Biochemist: The target is a secretion system C-terminal sorting domain-containing protein from candidate-phyla bacteria: MPEVEQERGWDLGWLSFTNPTDGNLKVRYAYQRPTNLGIVGYDVQGRNCFSFHRRLSGQGTIGLDLTRLPEGVYLLRITEGDHQRIEKLVLLK

The starting nanobody, numbered sequentially rather than by an antibody scheme, is: QVQLVESGGGLVQAGGSLRLSCAASGFISNAVDYAWYRQAPGKEREWVAAISASSGSTKYADSVKGRFTISRDNAKNTVYLQMNSLKPEDTAVYYCYVFGDDEYWGQGTQVTVSA

In silico complex, binder last:
Amino acid sequence: MPEVEQERGWDLGWLSFTNPTDGNLKVRYAYQRPTNLGIVGYDVQGRNCFSFHRRLSGQGTIGLDLTRLPEGVYLLRITEGDHQRIEKLVLLK
Amino acid sequence: QVQLVESGGGLVQAGGSLRLSCAASGFISNAVDYAWYRQAPGKEREWVAAISASSGSTKYADSVKGRFTISRDNAKNTVYLQMNSLKPEDTAVYYCYVFGDDEYWGQGTQVTVSA
């Protein structure tokens, strides 16, 4: 697993999201070919708090409404095709 | 309020080089990613390159891989796009983009590549 940067052979594109978020999580994507995107959020107890799955192509912005969730730290499991990673999300209202 | 100001655009012959800069004014404590986008006449704005604010890892659109390099200088709150081997197809307004707790866009700088 790359420690400093993404593998150069990974050609799906780029995904980023607002962090910290106020609960309106903005996810920006730029995929160069059709990509199955999964974003699953877990709280510190390991409970699944939200899931988002969509097949995307091209570029755009998606809004995920997390305003019902408590403030805190969440772990995001992000899946893009057959690549996976964990990102920390900080929710501050 | 964050303001992003691009500079370094201009007219260049095909095969030439330009270096774009994007200076941030205001407070940018929450940046997650920096990116460059571009918009050619009559086309939608498209992603070009991105660099992680924390790790410095870089990603590029296929159309610019091997020709463009994104980099940044944290001390100056500035992101750069080194554009080499320019083609007429690279002609566009180039926009700086910062993604943090919200999205922030610059006003754009024109790059024109003549045949």

How does it sit?

Structural biologist: All structures and binding changes here are computed, not measured. Nanobody D33, A35, Y37, W47, A50, K59 and Y97 gather around W14, on a target strand. In CDR3, F99 lies across target S16, F17, T18, K26 and R28, while E103 forms a salt bridge with that arginine. This design is our initial template, the one a candidate has to beat.

Biochemist: Is it true that D101E would leave binding unaffected?

Structural biologist: Yes, essentially unaffected in the prediction. D101, in CDR3, has no steady contact, and the longer glutamate only grazes the target's T18–P20 loop, which offers no positive charge to pair with.

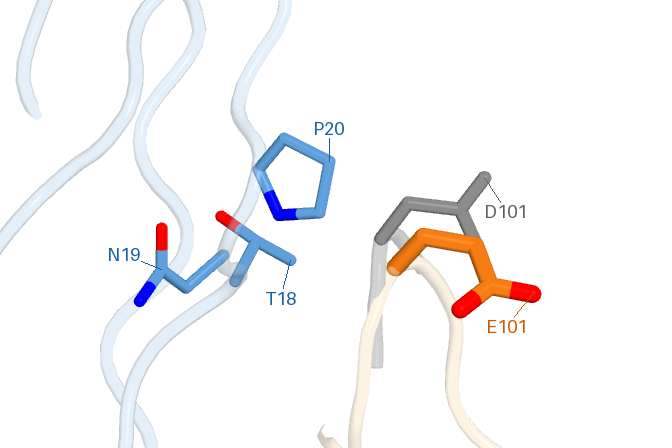
D101E beside target T18, N19 and P20, with the old side chain gray, the new one orange and target residues blue. In every panel, a dashed line is a polar contact in that particular model; the text follows the consensus of the predictions, so the two can differ.

Biochemist: Should I expect A50Y to boost binding?

Structural biologist: No, expect no change. Alanine and tyrosine at this CDR2 position both rest against target W14. The nanobody gains contacts with target D11 and Q59, but its A35 leaves W14 and its D62 stops packing on target Q32, so gains and losses may cancel.

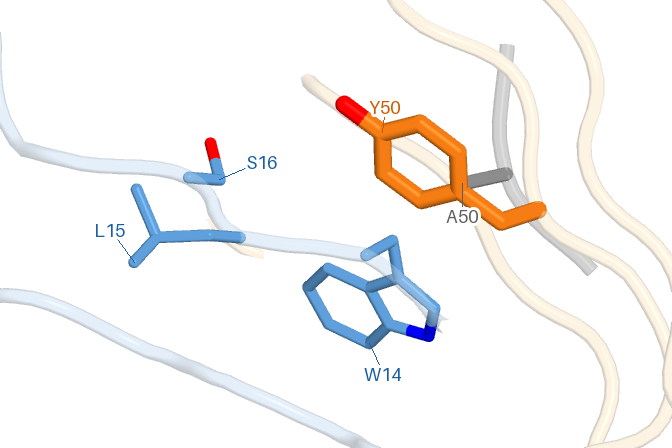
A50Y with target W14, L15 and S16.

Biochemist: How does D101H fare against the template?

Structural biologist: About equally, as modelled. Histidine, like glutamate, just brushes target T18, N19 and P20, so removing the negative charge seems insufficient.

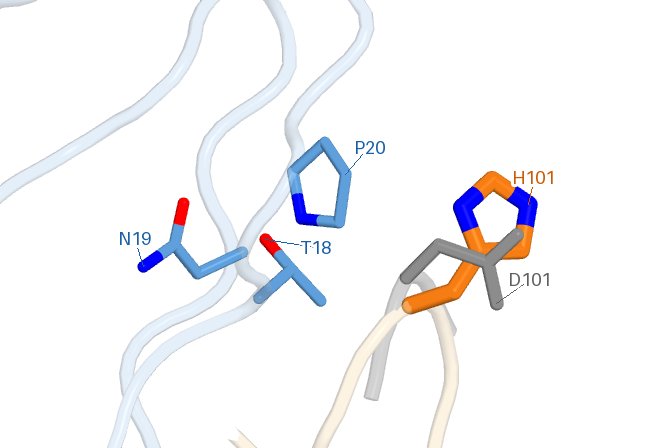
D101H with target T18, N19 and P20.

Biochemist: Rate T58H: helps, hurts or neutral?

Structural biologist: Predicted neutral. Neither side chain at this CDR2 position keeps contact with the target.

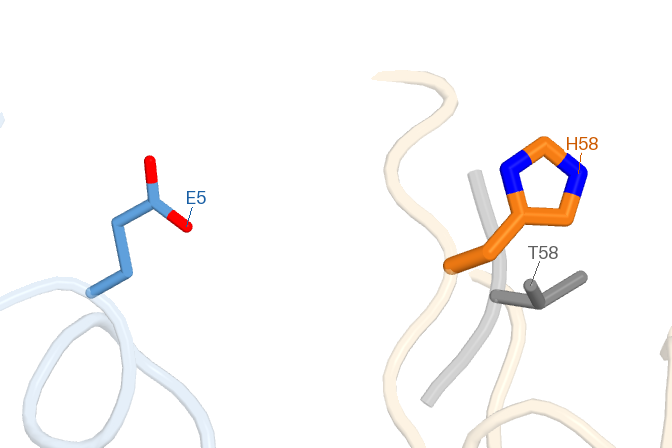
T58H with target E5.

Biochemist: Is the D101M candidate a stronger binder than the template?

Structural biologist: Yes, it is predicted to be stronger. Methionine packs against target P20, where aspartate had no steady partner. A flexible, nonpolar side chain plausibly suits the proline ring better than the polar ones do. Although nanobody Y37 loses its hydrogen bond to target R28, this becomes the template.

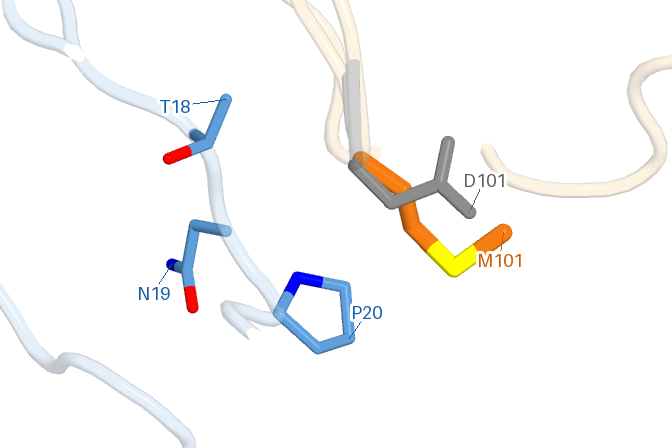
D101M with target T18, N19 and P20.

Biochemist: How do S54T and F99V together affect the thermodynamic favourability of binding?

Structural biologist: The computed favourability drops sharply, and no reliable pose emerges. S54, in CDR2, had no steady contact, but F99 covered target S16–T18 and K26–R28. Valine is probably too small to replace that ring, though the two substitutions aren't separated.

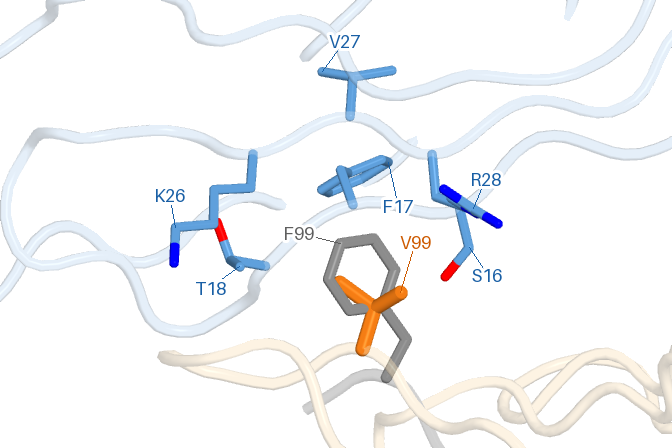
F99V with target S16, F17, T18, K26, V27 and R28.

Biochemist: Would A50Y leave binding unaffected now that the template carries M101?

Structural biologist: No, predicted binding falls steeply. Alanine sat against target W14, whereas the tyrosine candidate cannot be placed with confidence. The contacts don't explain why the same substitution was tolerated earlier; room for a large ring here may depend on the rest of the design.

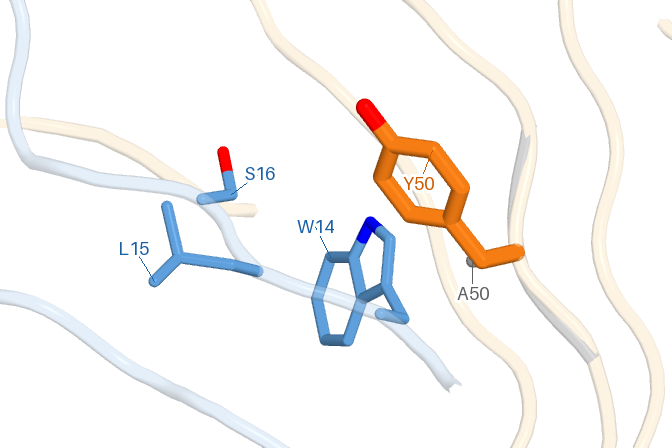
A50Y laid onto the earlier design's pose, with target W14, L15 and S16.

Biochemist: Should I expect a boost from V32I with S57E?

Structural biologist: Yes, a boost is predicted. In CDR1, isoleucine lightly touches target S16, F17 and N19, where valine had no steady contact. CDR2 position 57 stays unengaged. Elsewhere, nanobody K59 now meets target D11, and D62 gains a hydrogen bond to target Q32. Neither substitution can take sole credit, and both enter the template.

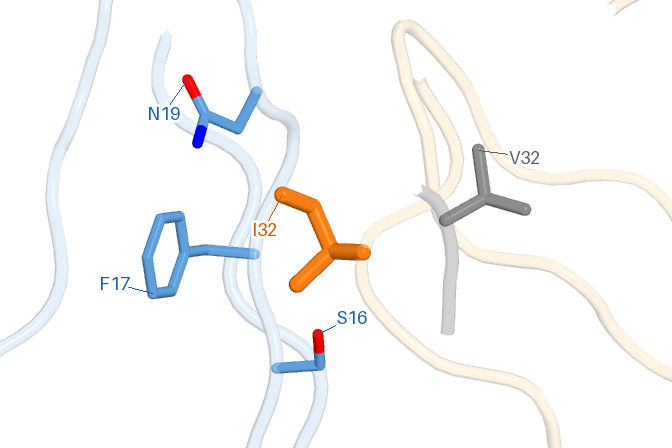
V32I with target S16, F17 and N19.

Biochemist: How does a candidate with I32Y and D33M fare?

Structural biologist: Far worse in the prediction, with no dependable pose. I32 only skimmed the target, but D33 lay against target W14 and S16 and hydrogen-bonded to the serine. Methionine cannot reproduce that bond, and tyrosine may crowd the surface; either could be responsible.

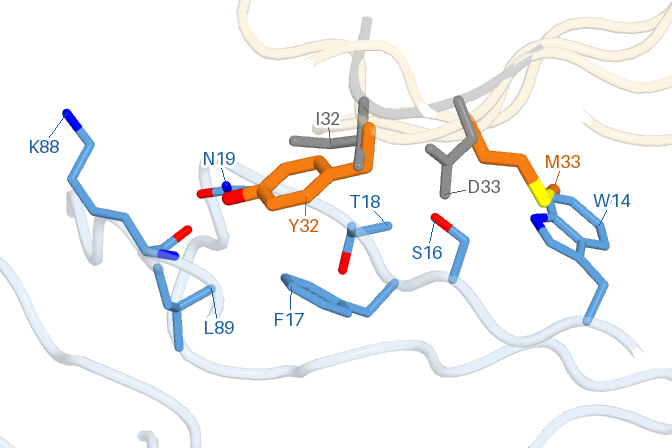
D33M and I32Y laid onto the earlier design's pose, with target residues including W14, S16, F17 and N19.

Biochemist: How would you rate S54P plus D102G?

Structural biologist: The pair is predicted to hurt badly. In CDR3, D102 formed a salt bridge with target K26, which glycine gives up. Position 54 has no steady contact either way, but proline could distort CDR2, so the lost charge pair may be only part of the cause.

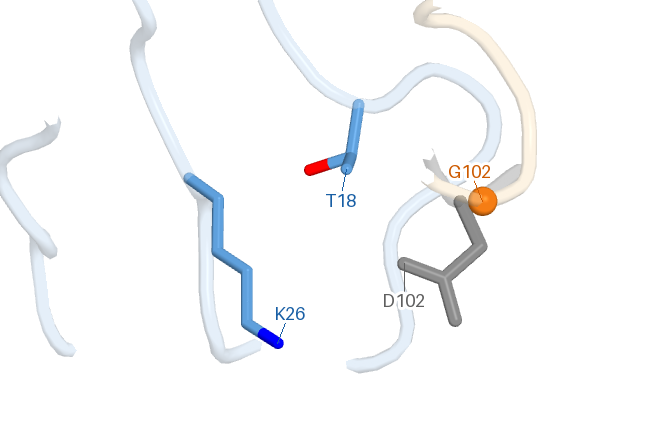
D102G with target T18 and K26.

Biochemist: Does Y97Q make a stronger binder?

Structural biologist: Yes, stronger as modelled, and it joins the template. The CDR3 tyrosine touched target W14 and R28 and hydrogen-bonded to the arginine, whereas glutamine holds no steady contact. Nanobody S52 and K59 now meet W14 as A35 and Y37 leave it, E103 packs against R28, and K59 is no longer near the like-charged target R85. Removing the ring may let the surfaces settle together better.

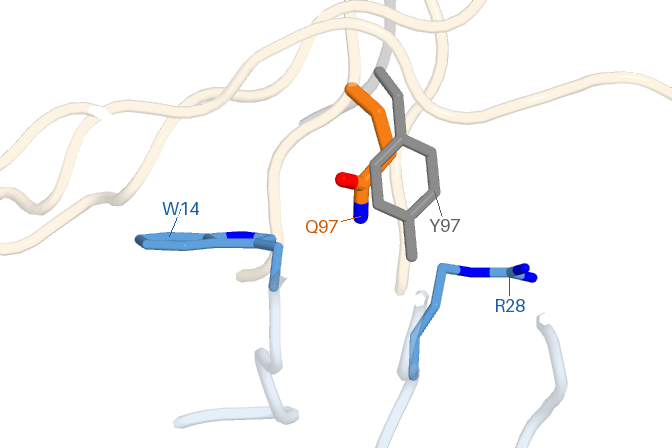
Y97Q with target W14 and R28.

Biochemist: What do S55T and Q97Y do to the favourability of binding?

Structural biologist: It goes far down in the prediction. CDR2 position 55 stays out of contact. The restored tyrosine meets target R28, but the pose shifts, and nanobody R45, S52 and K59 lose contacts with target Q59, W14 and D11, respectively. That fits glutamine being preferable at 97, though S55T may contribute.

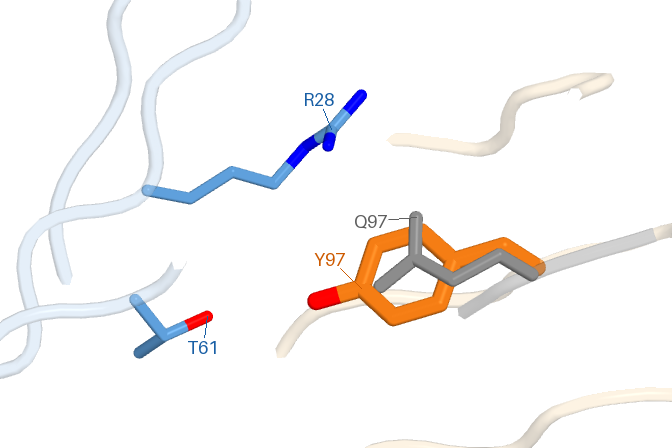
Q97Y with target R28 and T61, the old binder laid onto the new pose.

Biochemist: Is it true that G100H would leave binding unchanged?

Structural biologist: No, binding is expected to drop. This CDR3 glycine makes a backbone-to-backbone hydrogen bond with target N19, which histidine merely grazes. Nanobody S52 also leaves target W14, and K59 is back near target R85. Having no side chain probably lets the loop approach closely.

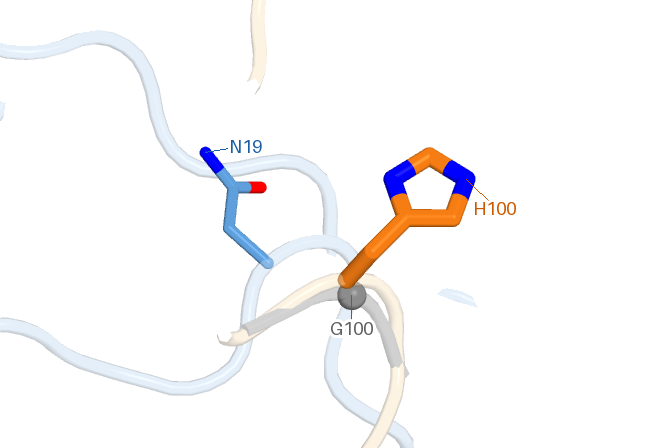
G100H with target N19.

Biochemist: Should I expect D33S with T58I to boost binding?

Structural biologist: No, expect a steep decline, with no trustworthy pose. D33 rested on target W14, while T58 only brushed target D11. Both candidates that replace D33 fare badly, which points to the aspartate, but each carries a second substitution.

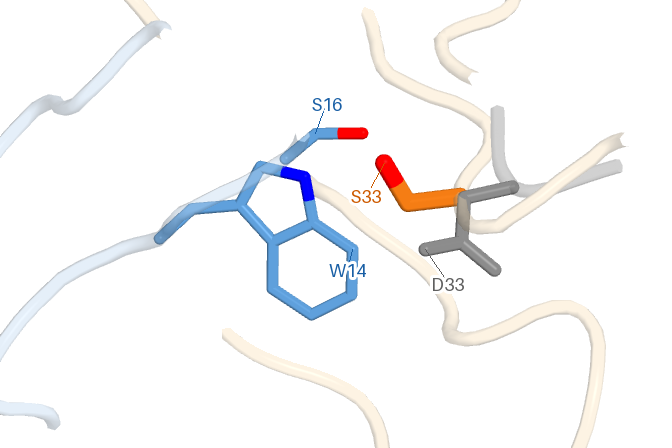
D33S laid onto the earlier design's pose, with target W14 and S16.

Biochemist: How does S55T combined with M101D compare with the template?

Structural biologist: It is predicted to fare worse. Position 55 again makes no steady contact, and aspartate only skims target T18, N19 and P20, where methionine packed on the proline. Nanobody S52 loses target W14, and K65 loses its hydrogen bond to the backbone of target G9.

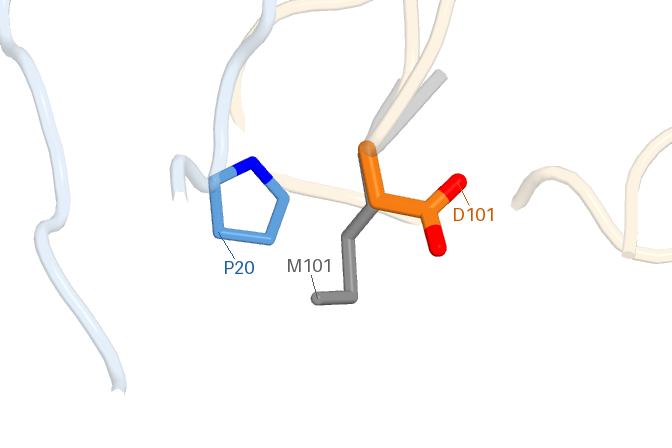
M101D with target P20.

Biochemist: And M101D alone: helps, hurts or neutral?

Structural biologist: It hurts predicted binding, even without S55T. Aspartate does pack against target P20 here, so contact alone seems insufficient, and methionine's nonpolar character probably matters. Farther away, nanobody K59 and Y60 lose target D11, and K65 loses its bond to target G9.

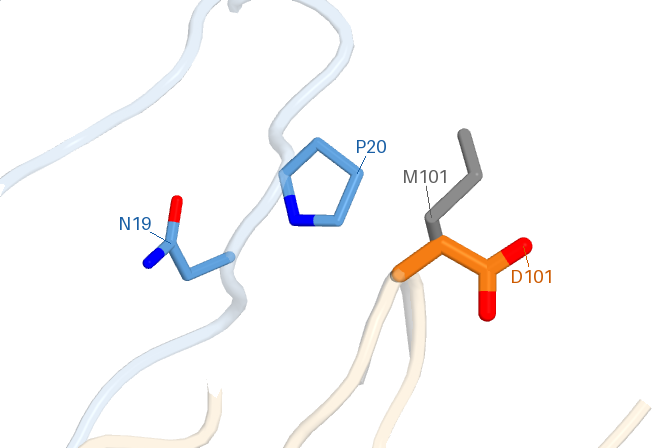
M101D with target N19 and P20.

Biochemist: Which design comes out best overall?

Structural biologist: The one carrying V32I, S57E, Y97Q and D101M. Its predicted binding is far better than the starting design's, and its interface is modelled with confidence: QVQLVESGGGLVQAGGSLRLSCAASGFISNAIDYAWYRQAPGKEREWVAAISASSGETKYADSVKGRFTISRDNAKNTVYLQMNSLKPEDTAVYYCQVFGMDEYWGQGTQVTVSA

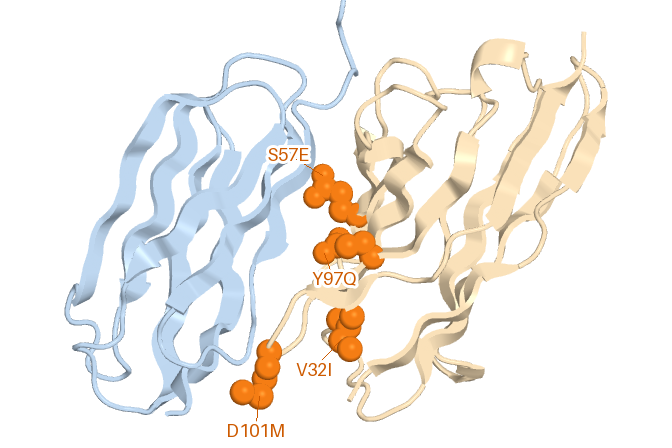
The final complex, with the target pale blue, the nanobody pale orange and side chains that differ from the start as orange spheres.

Biochemist: So what does this target want from a binder?

Structural biologist: The predictions favor enclosing target W14 with nanobody D33, W47, A50, S52 and K59, with alanine the safer choice at 50. In CDR3, they favor glutamine over tyrosine at 97, an aromatic ring at 99 across the target strands, glycine at 100 for the backbone bond to target N19, and nonpolar methionine at 101 against target P20. Acidic side chains at 102 and 103 suit the target's K26 and R28.

The framework contributes too: R45 and W47 make backbone hydrogen bonds with target Q59, while D62 and K65 form salt bridges with target R33 and D11, respectively. In CDR2, S54 ends up hydrogen-bonded to target E87.

The predictions argue against adding bulk at 50 or 100 and against returning aspartate to 101. Replacing D33, F99 or D102, or putting proline at 54, also looks risky, though that evidence comes only from paired substitutions.